Student: Which surface of ribosome-binding factor A does this 93-residue minibinder cover?

The target: MSRQHHNGGEPSQRMLRVAELVRQVMSELLARGDINDPILTSHVISVPQVRMSPDLKLATIYVMPLGGKDVKEVVQALESHKKYLRGEISQKINMKFAPEIRFRADEAFQQGARIDEILNSDKVKRDTAQPDDEADPSA

The starting binder: DDDDDEKKRIKYYKRILYRLQKNIQYLSPEEAKAILELLNDDDDDEDRKYYYYYTEKQPDPARALTYFVMYLMKKGNEKKLKKLEKILDRLEQ

Predicted complex (target, then binder):
Amino acid sequence: MSRQHHNGGEPSQRMLRVAELVRQVMSELLARGDINDPILTSHVISVPQVRMSPDLKLATIYVMPLGGKDVKEVVQALESHKKYLRGEISQKINMKFAPEIRFRADEAFQQGARIDEILNSDKVKRDTAQPDDEADPSA
Amino acid sequence: DDDDDEKKRIKYYKRILYRLQKNIQYLSPEEAKAILELLNDDDDDEDRKYYYYYTEKQPDPARALTYFVMYLMKKGNEKKLKKLEKILDRLEQ
Repeated sequence: MSRQHHNGGEPSQRMLRVAELVRQVMSELLARGDINDPILTSHVISVPQVRMSPDLKLATIYVMPLGGKDVKEVVQALESHKKYLRGEISQKINMKFAPEIRFRADEAFQQGARIDEILNSDKVKRDTAQPDDEADPSA
Repeated sequence: DDDDDEKKRIKYYKRILYRLQKNIQYLSPEEAKAILELLNDDDDDEDRKYYYYYTEKQPDPARALTYFVMYLMKKGNEKKLKKLEKILDRLEQ
């Protein structure tokens, strides 16, 4: 194991633990509606993932509003409250200094109508209907 | 006021989502997958379609579970959300 910075391997255990703590605090803050912001109170917002920088100084918080609705507005609203949110995270993580935070849309999740198109494609239908053994005729 | 009913539904969904996301870090992949299967235990074709999509596209069962629950919320499937609530109650004991 190199004592130098290892380059793009697995996230460290410490990165994973801090990421999970940030994710939990953010999920709590968004779910309970403690932020007095009409955009944040009117949307159900998941926090599927947080990624820490290797030096633990930056947390990238991935968010997805229910139905993929108003994603840009939700991210902007979160950014407008980042100082407050960072303070809340710092207190609940019980660290001497909190990481800086930034918000991004969760791109790993396909939104709304796009998901419906993918799931209604002949490809998906054929996979569920065709792989079955045709030797057993329907009764 | 319809606005009050919508605020109550949003608050309810936020509470369930928070509880899920809090508990999910303690689930093994097998436990997350079992919860997913319990939530897809009927013959609803639409639910099965989204269950299939999320479990295929998300190799992490915990994230797949989160996405499927978000689908259930979007659909307004209160029956399955109540079932999830009972599962969460047991996990939090």

Tutor: Its first helix lies across the target's Gln24 to Ala31 helix and the stretch from Leu40 to Val47. Its fourth covers target Pro48 and Leu66, and its third reaches target Phe109 to Leu119. All structures and outcomes here are computed, not measured. Each step is compared with the reference, the best design so far.

Student: Binder Lys49 rests on target Leu119. Does methionine in place of Lys49 give a stronger predicted partner?

Tutor: No, an equivalent one. Methionine finds no steady contact, and binder Tyr67 leaves target Phe109, so both contacts seem dispensable.

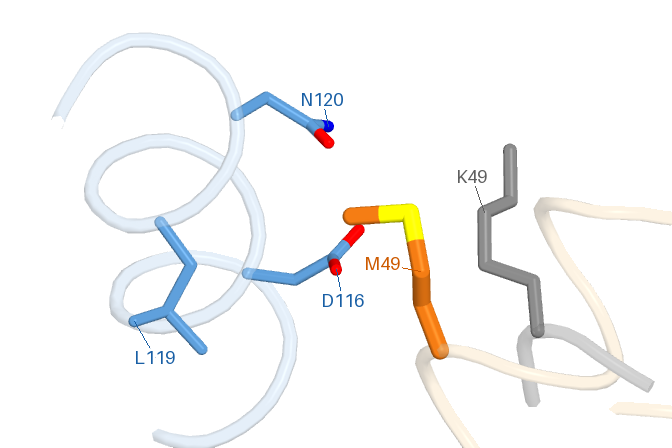
Methionine in place of Lys49 near target Leu119, with the old side chain gray, the new orange and target residues blue. In every panel, a dashed line is a polar contact in that particular model; only those that persist from model to model count as bonds in the text.

Student: Binder Met70 lies against target Ser46 and Leu66. Is predicted binding worse with leucine in place of Met70?

Tutor: Yes, far worse, with no dependable placement on the target. Both are hydrophobic, so the site probably needs methionine's unbranched, flexible reach.

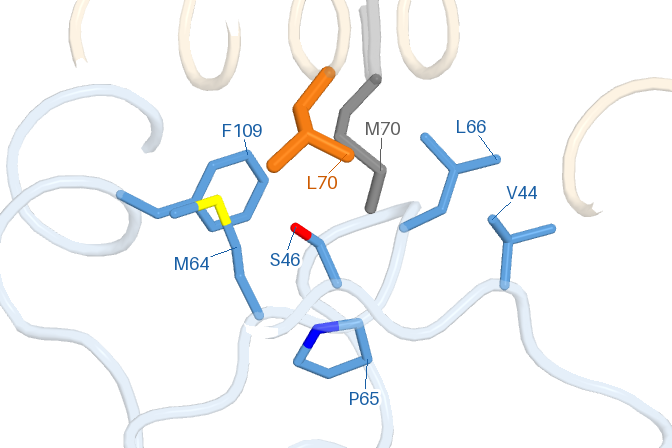
Leucine in place of Met70, with target Ser46, Met64 and Leu66.

Student: Binder Leu17 touches target Ser46. Where does alanine in place of Leu17 land?

Tutor: Far below the reference, with the predicted complex left uncertain. A methyl group likely leaves a gap against the target.

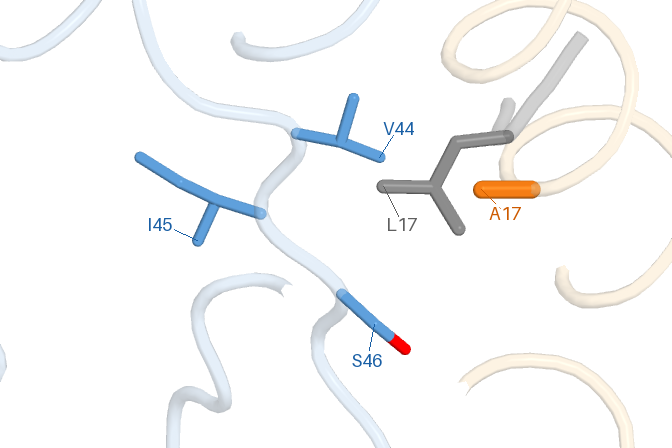
Alanine in place of Leu17, with target Val44, Ile45 and Ser46.

Student: Binder Tyr53 meets target Ile115 and Leu119. Does phenylalanine in place of Tyr53 help or hurt?

Tutor: Neither, in the prediction. The ring now meets target Gln111, Gly112 and Ile115, while binder Tyr67 loses target Phe109. The hydroxyl appears optional.

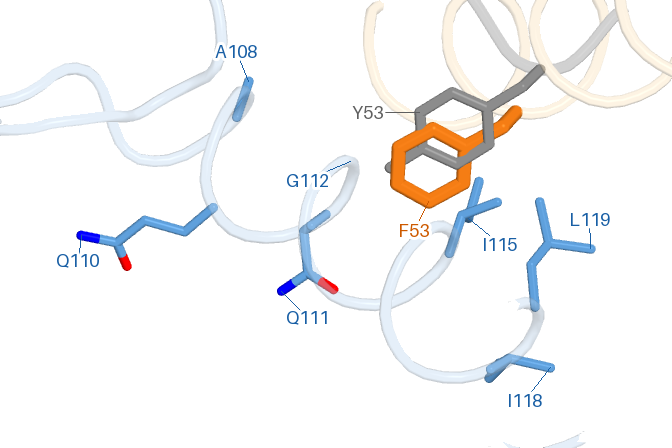
Phenylalanine in place of Tyr53, with target Gln111, Gly112, Ile115 and Leu119.

Student: Binder Lys14 touches target Ala31 and hydrogen-bonds to the backbone of Leu40 and Thr41. How does asparagine in place of Lys14 stack up?

Tutor: Behind, by prediction. Asparagine touches target Leu30, Ala31 and Val44 and bonds to the backbone of His43 and Ile45. These apparently cannot replace lysine's long, charged reach to the loop.

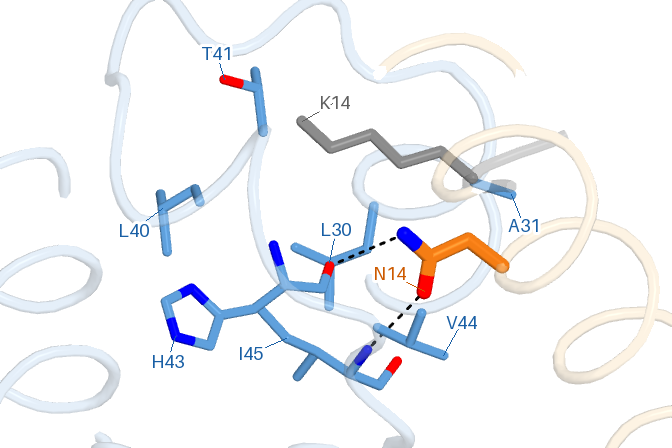
Asparagine in place of Lys14, with target Ala31, Leu40, Thr41, His43 and Ile45.

Student: Binder Tyr13 covers target Val44 and Leu66. Say we put alanine in place of Tyr13: gain, loss or no real change?

Tutor: A predicted loss. Alanine keeps only Val44, and although binder Tyr50 gains a bond to target Asp116's backbone, spanning both hydrophobic residues seems to matter more.

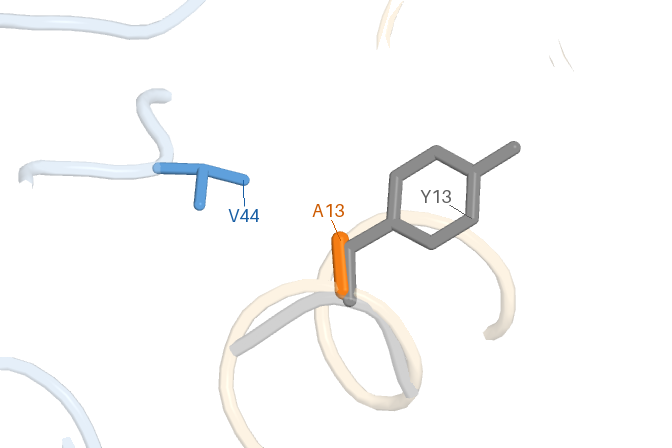
Alanine in place of Tyr13, with target Val44.

Student: Binder Arg48 has no lasting target contact. Does asparagine in place of Arg48 make a stronger partner?

Tutor: No, the computed binding is similar. Asparagine stays clear of the target too, and binder Tyr67 again loses target Phe109 without evident cost.

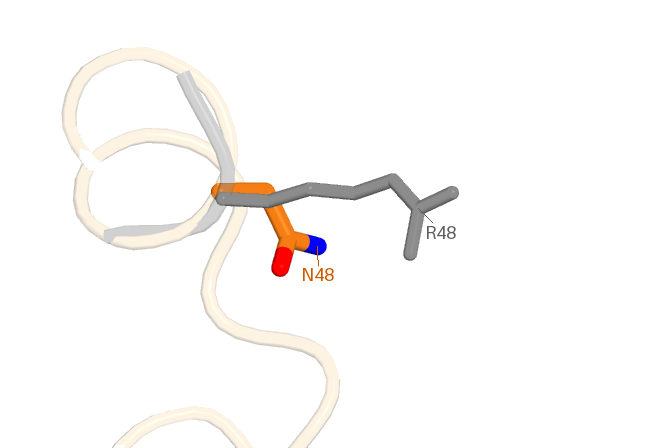
Asparagine in place of Arg48, with no target residue close enough to draw.

Student: Binder Gln58, in a loop, grazes target Ala108. Is binding worse with threonine in place of Gln58?

Tutor: No, it is predicted to be better, and this becomes the reference. Threonine has no steady target contact, so contacts don't explain the gain.

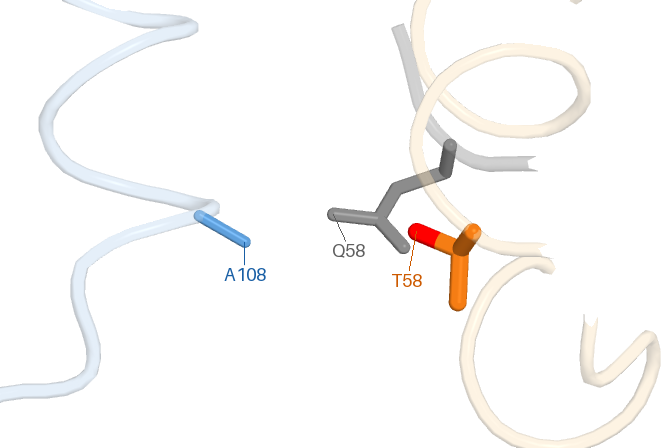
Threonine in place of Gln58, with target Ala108.

Student: Binder Ile10 rests on target Ser42, and binder Gln21 hydrogen-bonds to target Ser27. Where does tyrosine in place of both Ile10 and Gln21 land?

Tutor: Far below, with no reliable arrangement predicted. A ring may crowd the snug polar site around Gln21, but either edit could be responsible.

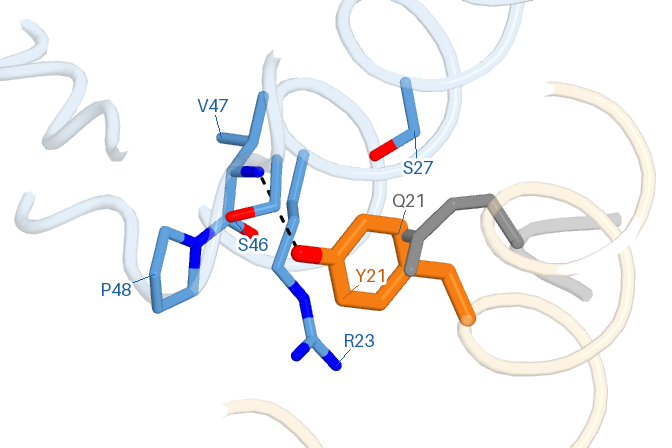
Tyrosine in place of Gln21, with target Arg23, Ser27 and Val47.

Student: Binder Tyr13 spans target Val44 and Leu66, while binder Met70 meets target Ser46, Met64 and Leu66. Does leucine in place of Tyr13, with alanine in place of Met70, help or hurt?

Tutor: It hurts the prediction badly, leaving the placement uncertain. Shrinking both plausibly uncovers target Leu66, though their shares cannot be separated.

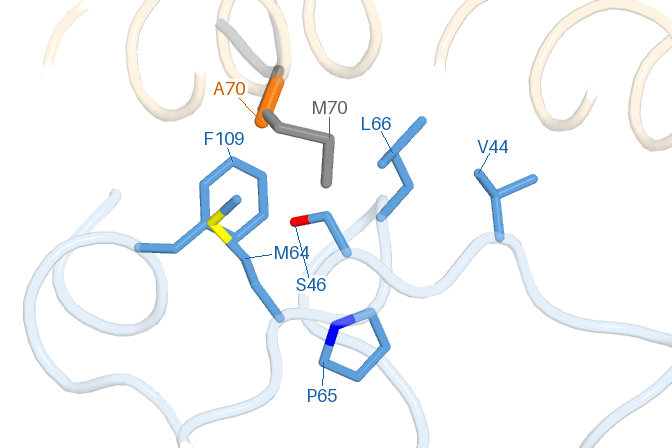
Alanine in place of Met70, with target Ser46, Met64 and Leu66.

Student: Binder Tyr54 only brushes target Phe109. How does aspartate in place of Tyr54 compare?

Tutor: It falls behind in predicted binding. Aspartate holds no contact, the binder shifts, and its Lys74 leaves target Gly67. Perhaps the ring supports the binder's own helices.

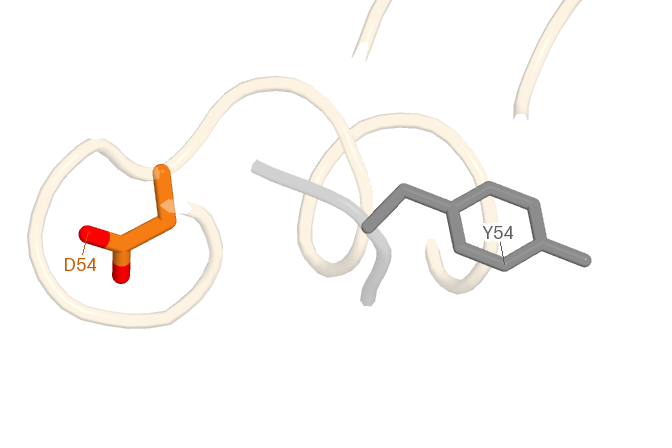
Aspartate in place of Tyr54, with no target residue close enough to draw.

Student: Binder Leu17 touches target Ser46, and binder Tyr18 touches target Ala31. With isoleucine in place of Leu17 and arginine in place of Tyr18, is it gain, loss or no change?

Tutor: A computed loss. Isoleucine keeps Ser46, and arginine meets target Ala31 and Arg32 and forms a salt bridge with Glu28. But the binder shifts, suggesting a poorer fit from either edit or both.

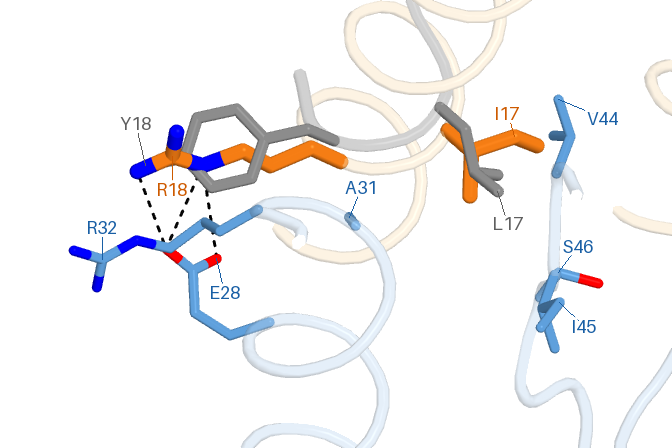
Arginine in place of Tyr18 and isoleucine in place of Leu17, with target Glu28, Ala31, Arg32 and Ser46.

Student: Back to binder Tyr13, over target Val44 and Leu66. Does tryptophan in place of Tyr13 give a stronger partner?

Tutor: No, a far weaker one is predicted. Tryptophan keeps Leu66 but loses Val44, the reverse of alanine. The site seems to need a shape that reaches both.

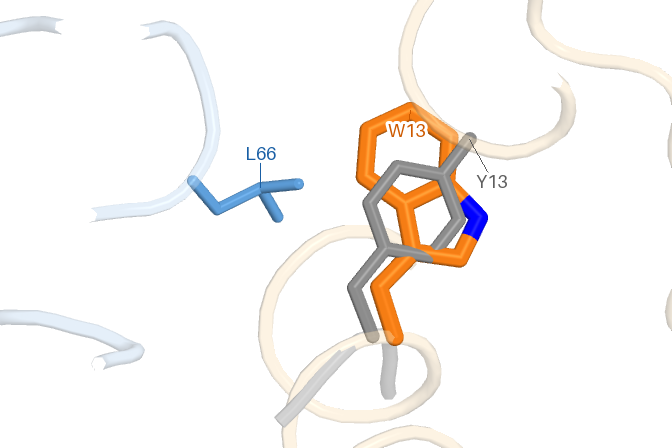
Tryptophan in place of Tyr13, with target Leu66.

Student: Binder Gln25 leans on target Gln24, while binder Lys33 has no steady contact. Is binding worse with glycine in place of Gln25 and arginine in place of Lys33?

Tutor: No, it is predicted to improve, and both enter the reference. Glycine skims target Glu20, Arg23 and Gln24, and arginine stays clear. Binder Lys22 gains a backbone hydrogen bond to target Gln24, and binder Tyr50 meets target Leu119. Glycine may allow a closer approach, but neither edit is tested alone.

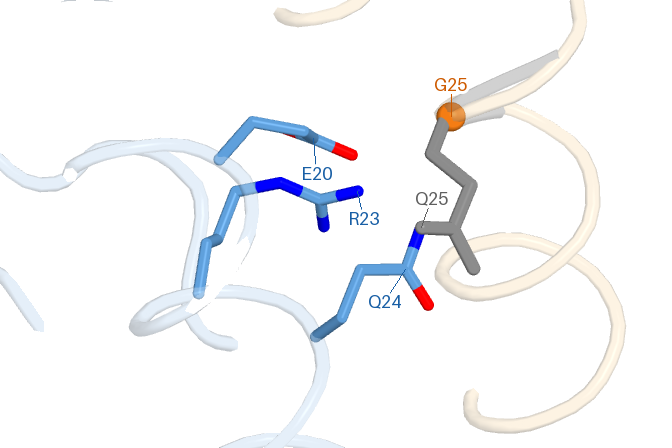
Glycine in place of Gln25, with target Glu20, Arg23 and Gln24.

Student: Binder Gln21 touches target Ser27 and Ser46, bonds to Val47's backbone, and bonds through its own backbone to Arg23 and Gln24. Binder Tyr53 grazes target Ala108. Where does tryptophan in place of Gln21, with serine in place of Tyr53, land?

Tutor: Far below in the prediction. Tryptophan touches target Ser27 and Val47 without those bonds, and serine holds no contact. The binder shifts, its Arg63 pairing with target Asp106 and its Lys22 losing target Gln24. The lost bonds are a likely cause, though serine may contribute.

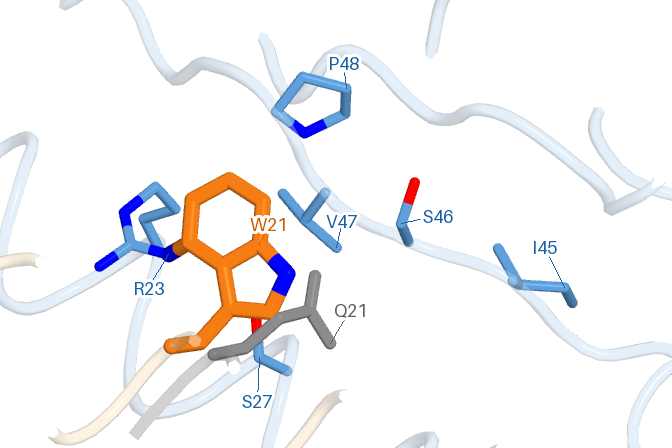
Tryptophan in place of Gln21, with target Arg23, Ser27, Ser46 and Val47.

Student: Binder Thr66 just reaches target Ser46. Does isoleucine in place of Thr66 help or hurt?

Tutor: It helps predicted binding and is kept. Isoleucine settles against target Pro48, whose nonpolar ring probably suits the larger hydrocarbon side chain.

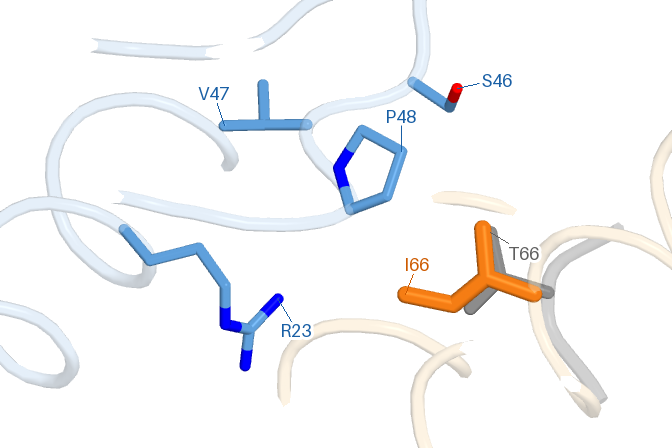
Isoleucine in place of Thr66, with target Ser46 and Pro48.

Student: Which design is best overall?

Tutor: That one, carrying Gly25, Arg33, Thr58 and Ile66. Its modelled interface is confident, and it is predicted to bind far better than the start.

Its sequence: DDDDDEKKRIKYYKRILYRLQKNIGYLSPEEARAILELLNDDDDDEDRKYYYYYTEKTPDPARALIYFVMYLMKKGNEKKLKKLEKILDRLEQ

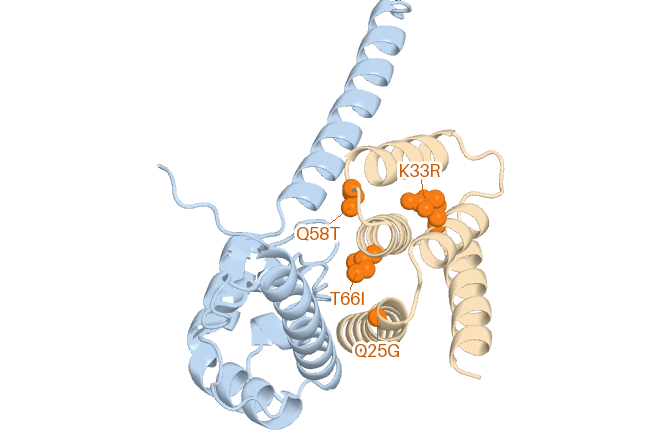
The final complex, with the target pale blue, the binder pale orange and side chains that differ from the start as orange spheres.

Student: What does this target want from a binder?

Tutor: The predictions favor close-fitting cover of target Val44, Ser46, Pro48 and Leu66, supplied by binder Tyr13, Leu17, Ile66 and the flexible Met70. Beside that, they favor binder Lys14 reaching the target's loop backbone and, less certainly, Gln21 bonding to target Ser27 and Val47. Binder position 53 accepts tyrosine or phenylalanine, and positions 48 and 49 tolerate change. Gly25 with Arg33, and Thr58, are favored despite little direct contact.

They disfavor alanine or tryptophan at binder position 13, a shorter side chain at 14, alanine at 17, leucine at 70 and aspartate at 54. Large rings at 21 also look risky, though that evidence comes only from paired edits.